# A minibinder against a bacterial cupin domain protein

The surface that this binder covers on its target, a bacterial cupin domain protein, is largely nonpolar. It takes in a helix, the loops around it, the edge of some strands and the C-terminal tail. All complexes here are modeled, so structures and binding outcomes alike are predictions rather than measurements.

The target sequence is MENSPIHSPSVRIFKHSAHPVLDVFGPTLQFLTTPEEADESLCVMKGIIPPGGIVPMHSHTGIECFLMMSWQQEVLIETDGNYNWTMCFSGDFVQVPSLAKHAFRNPSTEPAITLVTTTAKLGRFFEDVGRPVATQTKLLPPTPEELQHFAATAIRYGYWLATPEENAAVGLTLF

The starting binder, 66 residues in three helices, is RRVNWMFVIFLLYYFAQDFEGGPNPPLLKKFAEKLLEIVRNADEEDFEDIIRKAEEAAEEVLEEAQ

The predicted pose of the binder on its target:
Amino acid sequence: MENSPIHSPSVRIFKHSAHPVLDVFGPTLQFLTTPEEADESLCVMKGIIPPGGIVPMHSHTGIECFLMMSWQQEVLIETDGNYNWTMCFSGDFVQVPSLAKHAFRNPSTEPAITLVTTTAKLGRFFEDVGRPVATQTKLLPPTPEELQHFAATAIRYGYWLATPEENAAVGLTLF
Amino acid sequence: RRVNWMFVIFLLYYFAQDFEGGPNPPLLKKFAEKLLEIVRNADEEDFEDIIRKAEEAAEEVLEEAQ
């Protein structure tokens, strides 16, 4: 039975992440620390919501923390059954407790860039559904397979995704 | 025009509970094909029209599976 690590751990400094940028069907994520690199304890990502981009209302187990790096975005906050969009700017910190309903949108003309720290499970979800982005800027529309895979994976992970009516009530729709 | 593709995924998720045994990959893929056609043909119609067309598409997928 192997009791020793294969190699001794060491501190690592990266000038920039070598991990691929993942398209999450509008927003993008790039791992800075993958679940595997953190021994399944957490993950850390750089997240970008492009101008006009959204993340519809959902909830899941596991805390998510967002440090707003640039520029701004809106966060949907639920309080006693009421939903309000709150603007966040550089330096603001958003803490999403486990199972808290949340959504994001970027109503500005600048990208919304965040540092995201969350659980290994949520990180593996993004590894499963994210589409690697080539250095060229052109992305194709999703295929039926990619759309089906995302939805089925969200169900398998046990994530709650808000109904079309619930999202529409807070201004989140197809266009 | 810009499409919020995550909204399309949420539509798939929403209607998947009507499919046999939950997220049946072949049925969900057929439904995704129909949703892509709805999006391609949409002229920025309102939310209710999009949902109605999605409901009709889901019913068609289920009928074809019986």

Helix 1 of the binder makes most of the contacts, while helix 2 lies against the target helix that begins at P144. Each design makes several swaps in the binder and is compared with the current lead, initially the starting sequence.

## Helices 1 and 3 beside target P164

Predicted affinity for the R1F/E33L/F47Y variant goes down sharply. Binder F47 rests against target P164, E165 and A168, whereas tyrosine shifts to T173 and L174, perhaps because its hydroxyl suits the original site poorly. Binder F1 also lacks the arginine's contact with target F175, though L33 still meets target P144.

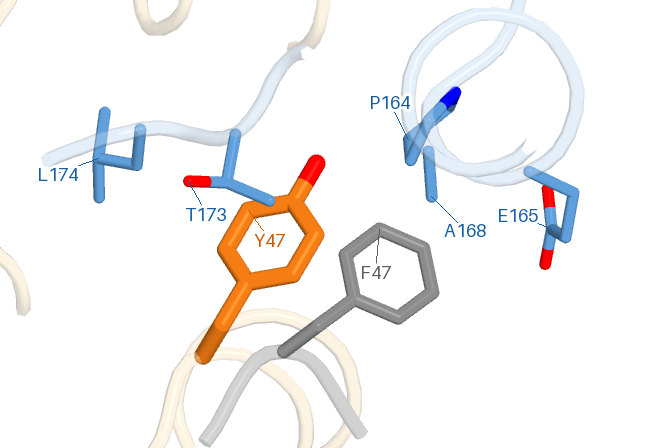
F47Y beside target P164, E165, A168, T173 and L174, with the old side chain gray, the new one orange and target residues blue. Here and below, any dashes link polar atoms that lie close in one sampled model; the text counts only contacts that most of the models share.

For F7P/I9L/L36M/F47R, the likely result is worse binding. Binder L9 keeps the isoleucine's partners and M36 adds target T143, but P7 and R47 both let go of target P164. Proline has no backbone amide hydrogen and may also distort helix 1.

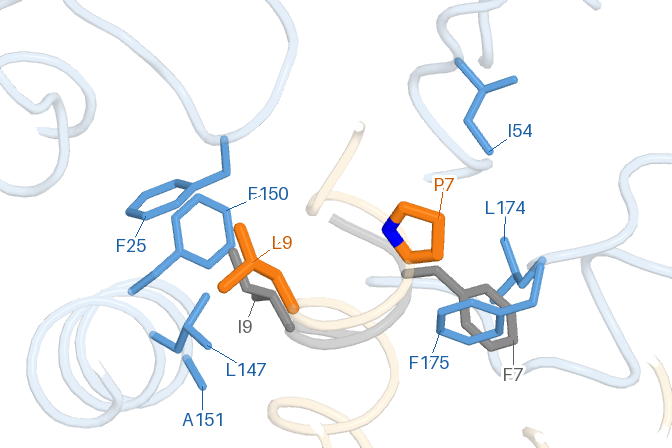
F7P and I9L with target F25, I54, L147, F150 and L174.

The W5Y/F10M/Y14Q/E20G variant's computed affinity is roughly maintained. Binder Y5 trades target P141 for L147, M10 keeps target P56 while turning toward P164 and N167, and Q14 only grazes the surface. Position 20 makes no lasting contact either way. The original aromatic residues appear replaceable, but the lead is unchanged.

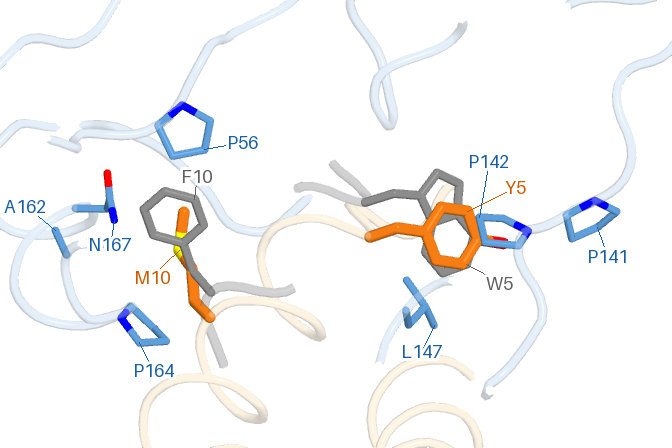
F10M and W5Y with target P56, P141, P142, L147, P164 and N167.

## The N-terminal end of helix 1

Predicted affinity for W5Y/M6W/Q17R/I50V goes up, and this design becomes the current lead. Like the methionine before it, binder W6 touches target F25 and P56, but it also reaches V24 and F150 and hydrogen bonds to the F25 backbone. A broad ring with a hydrogen bond donor plausibly suits this nonpolar site with its exposed backbone. Binder Y5 again meets target L147, R17 brushes target I155, and V50 contacts target F175 in place of L174. No swap is tested alone, so the credit is shared.

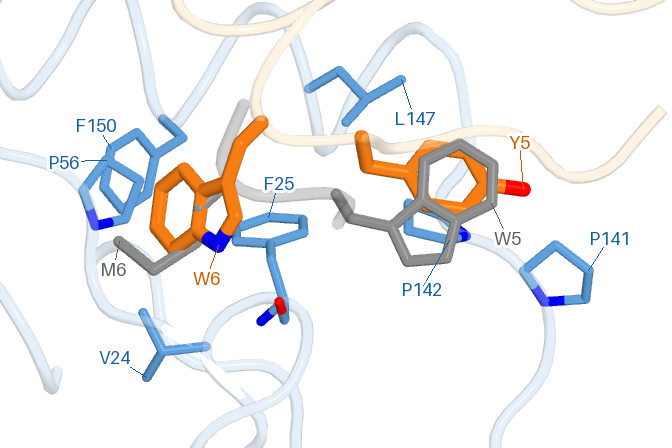
M6W and W5Y with target V24, F25, P56, P142, L147 and F150.

## The binder's loops and helix 2

With N4M/E33V/D46I, binding is likely worse. Binder N4 hydrogen bonds to the backbone of target L174, and methionine offers only a nonpolar contact with F175. That lost bond is a plausible cause, since V33 keeps target P144 and position 46 has little contact to lose.

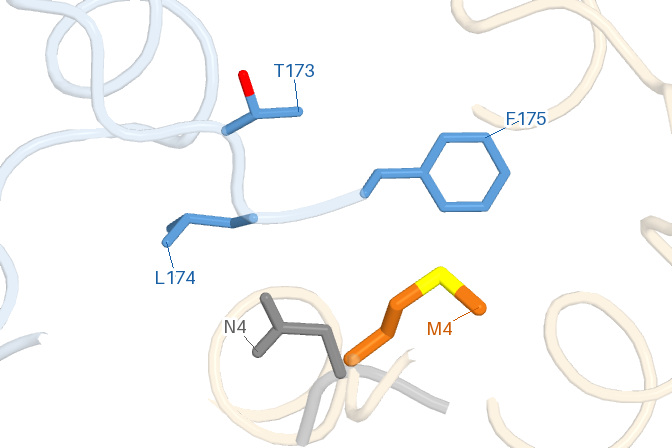
N4M with target T173, L174 and F175.

The modeled affinity of L28I/L36M/E44M/D46N decreases greatly. Binder I28 loses target A152 and M36 loses target P144, while the binder's P23 leaves target A152 and I155. Positions 44 and 46 are peripheral before and after, so a looser fit along the target helix seems the likelier explanation.

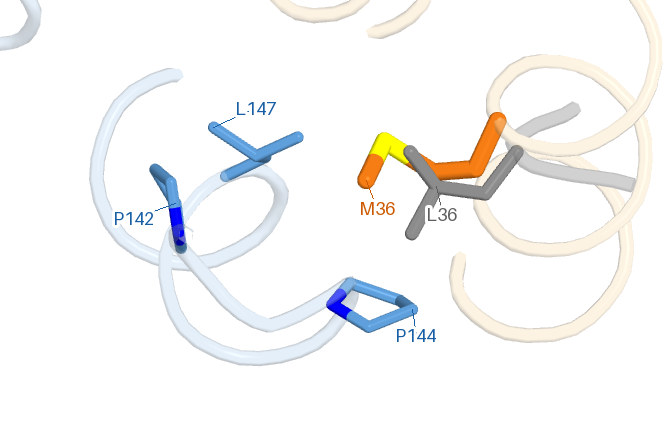
L36M with target P142, P144 and L147.

## The middle of helix 1 and its neighbors

Predicted affinity for F7L/F10A/Y14H goes up, and all three swaps pass into the current lead. Binder L7 keeps target L174 and exchanges P164 and F175 for P56, N167 and T173. Binder A10 retains only target P164 of the phenylalanine's partners, and H14 preserves the tyrosine's hydrogen bond to the backbone of target L161. Smaller side chains may let the helix settle better, as binder L11 and F47 now reach target P164, although the individual effects cannot be separated.

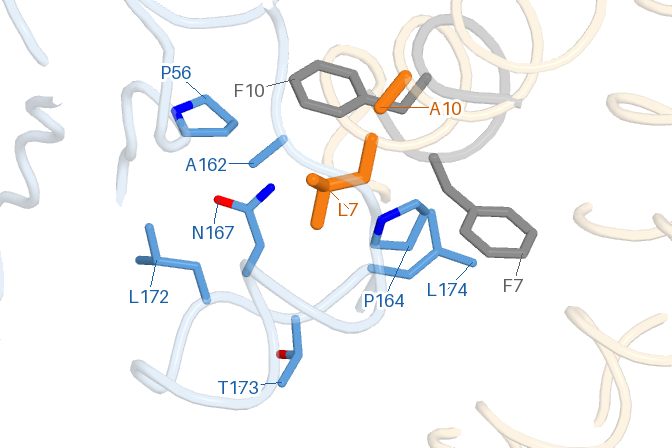
F7L and F10A with target P56, P164, N167, T173 and L174.

The expectation for L7F/A16I/V39Q is worse binding. Restoring binder F7 gives up target P56, N167 and T173, and binder P23 slips off target A152 and I155. There are gains too: I16 spreads over target A151, A152 and I155, and Q39 hydrogen bonds to the backbone of target L174. Evidently these do not compensate.

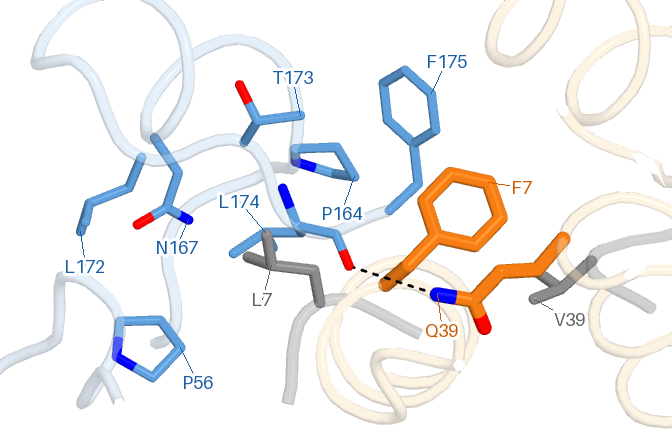
L7F and V39Q with target P56, P164, N167, T173, L174 and F175.

The A10V/L28F/E33L variant's predicted affinity decreases. Binder V10 adds target T163 and L174, and L33 stays on target P144, but F28 loses target A152 and binder P23 again withdraws. Valine's branching may sit poorly in the helix. Size alone is an unlikely explanation, given that phenylalanine and methionine are accommodated at position 10 in earlier designs.

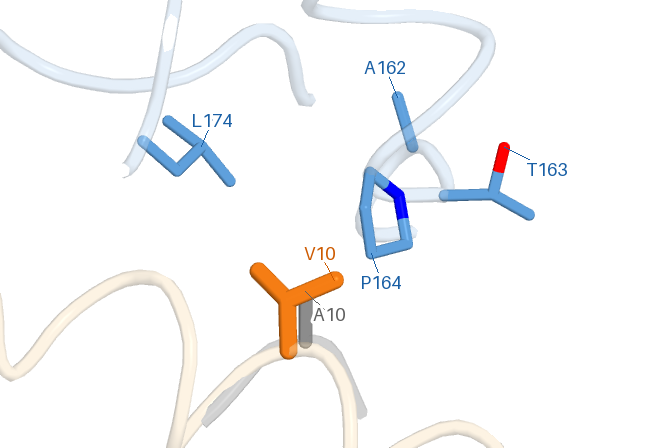
A10V with target A162, T163, P164 and L174.

Computed affinity for L7F/P23A/V39Q goes down. Binder F7 again forfeits the leucine's reach to target P56, N167 and T173, and Q39 now only skims the target's tail. Binder A23 keeps none of the proline's contacts with target A152, I155 and R156. Since L7F and V39Q appear only together, either could contribute to the loss.

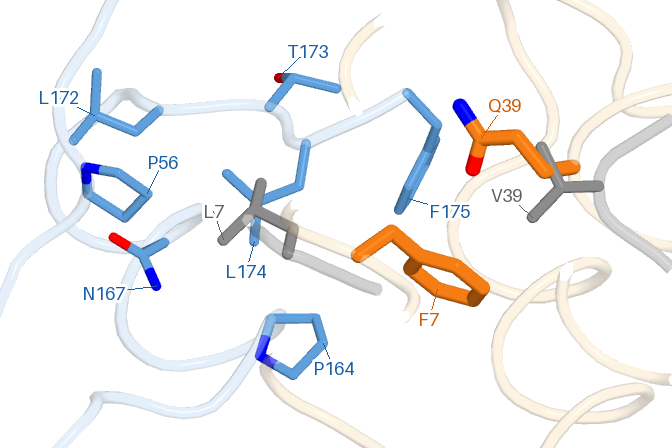
L7F and V39Q with target P56, P164, N167, L174 and F175.

For L11K/Y13T/A16I, worse binding is likely. Binder Y13 lies across target A154, I155, Y159, W160 and L161 and hydrogen bonds to the Y159 backbone, whereas the much shorter threonine reaches only A151 and I155. This loss probably outweighs both a new salt bridge from binder K11 to target E165 and the wider contact of I16 with the target helix.

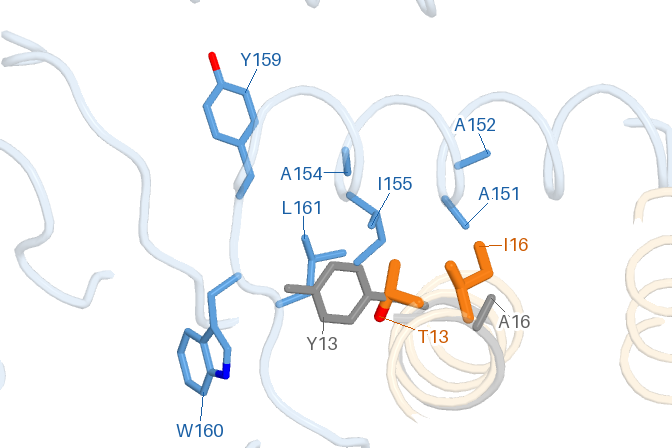
Y13T and A16I with target A151, I155, Y159, W160 and L161.

## Between target L147 and E165

The V3I/L7P/L12R variant's predicted affinity decreases steeply. The model cannot place this binder reliably, so its new contacts are unknown. Proline may disturb helix 1, and arginine brings a charge to where binder L12 meets nonpolar target L147.

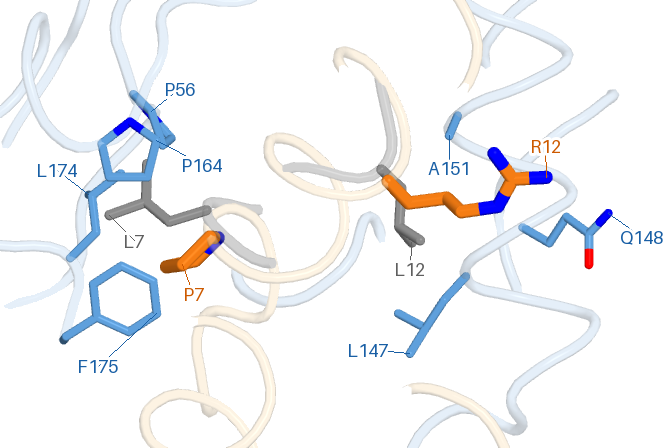
L7P and L12R with target P56, L147, P164 and L174.

Modeled affinity for R2M/L11Y/L12H/D46E goes far down. Binder M2 loses the arginine's hydrogen bonds to the backbones of target G52 and F175, and H12 moves from target L147 to Q148 and A151. Binder Y11 gains a hydrogen bond to target E165, apparently too little to offset these losses, while position 46 remains marginal.

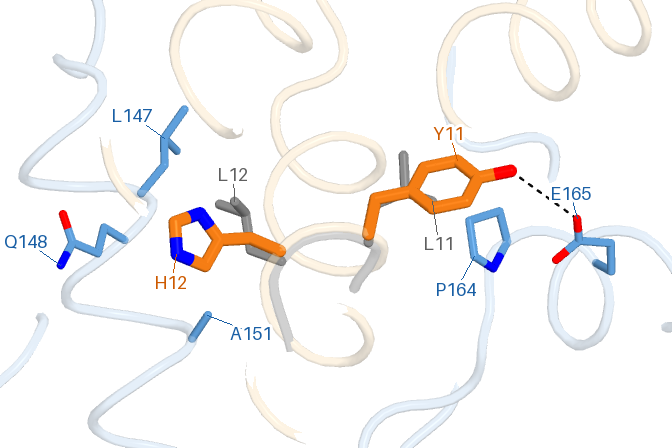
L12H and L11Y with target L147, Q148, A151, P164 and E165.

With R1Y/L12A/L36E/V39Y, binding is likely much worse. Binder A12 and E36 both lose target L147, and Y39 moves onto it from target F175. Binder Y1 also leaves the tail, forming hydrogen bonds with target D23 and R131. These shifts suggest a rearranged pose, possibly because a small residue and a charged one cannot replace the two leucines.

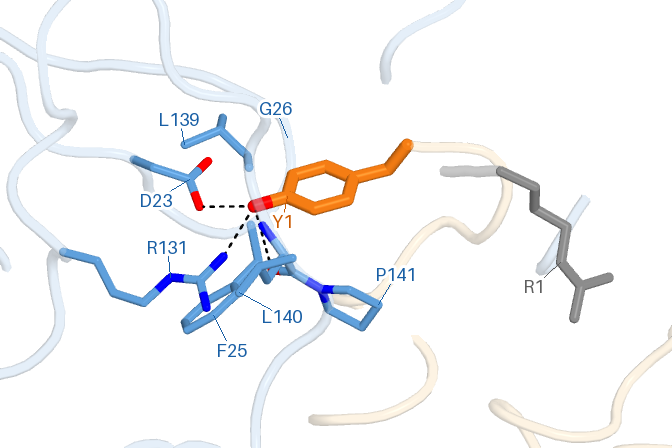
R1Y with target D23, F25, G26, R131 and L139, with the old binder laid onto the new pose.

The expected affinity of L11K/H14E/E33K is about the same, and the current lead stays. Binder K11 and K33 keep target P164 and P144 respectively, presumably through their hydrocarbon stems. Binder E14 still touches target T163, but loses the hydrogen bond to L161 and sits near the like charge of E165. The contacts do not explain why this costs so little.

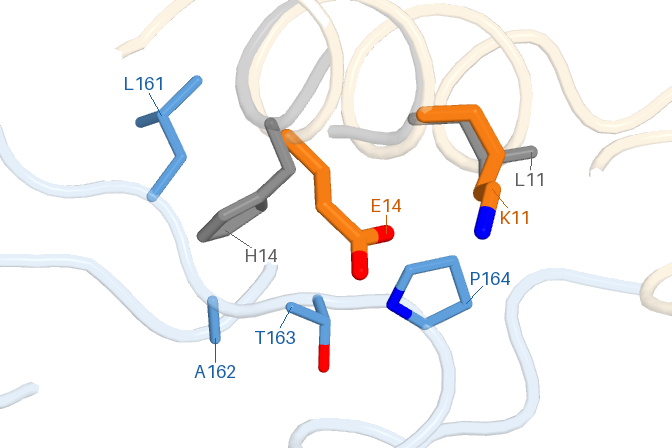
H14E and L11K with target L161, A162, T163 and P164.

Predicted affinity for L7K/L12F/R17Y/P25I goes down sharply. No trustworthy placement emerges, so any explanation is tentative. Lysine puts a charge into the mostly nonpolar site of binder L7, and phenylalanine may be too bulky beside target L147.

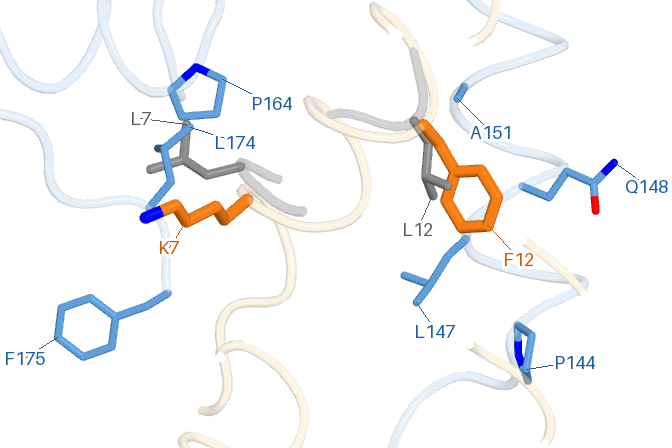
L7K and L12F with target L147, A151, P164 and L174.

## The interface as a whole

The best design overall carries W5Y/M6W/F7L/F10A/Y14H/Q17R/I50V. It is predicted to bind better than the start, and its interface is modeled with confidence.

Its sequence is RRVNYWLVIALLYHFARDFEGGPNPPLLKKFAEKLLEIVRNADEEDFEDVIRKAEEAAEEVLEEAQ

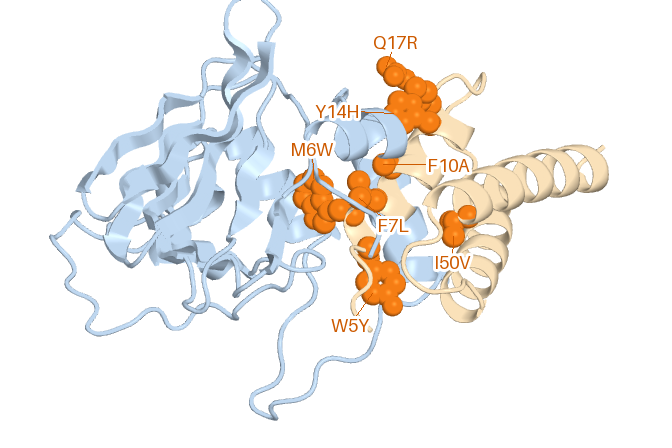
The whole final complex, with the target pale blue, the binder pale orange and side chains that differ from the start as orange spheres.

Because the swaps come in groups, the preferences at single positions are inferences. The predictions favor a binder whose first helix carries the interface. They favor tryptophan at position 6 against target V24, F25 and F150, leucine at 7 between target P56 and L174, and alanine at 10 beside target P164. Tyrosine at 13 combines broad contact with a hydrogen bond to the backbone of target Y159.

Along the target helix, the favored residues are nonpolar and of moderate size: isoleucine at 9 and leucines at 12 and 36 around target L147, with P23 and L28 of the binder near target A152. Every design that replaces binder L12 is predicted to bind far worse, though each has other swaps too. Binder R2 and N4 supply hydrogen bonds to the target's backbone, and binder F47 covers target P164.

Binder positions 11, 14 and 33 appear more tolerant and can accept charge, at least in combination. The predictions disfavor proline or lysine at 7, a short side chain at 13, and new polar contacts made at the expense of the nonpolar fit around target L147.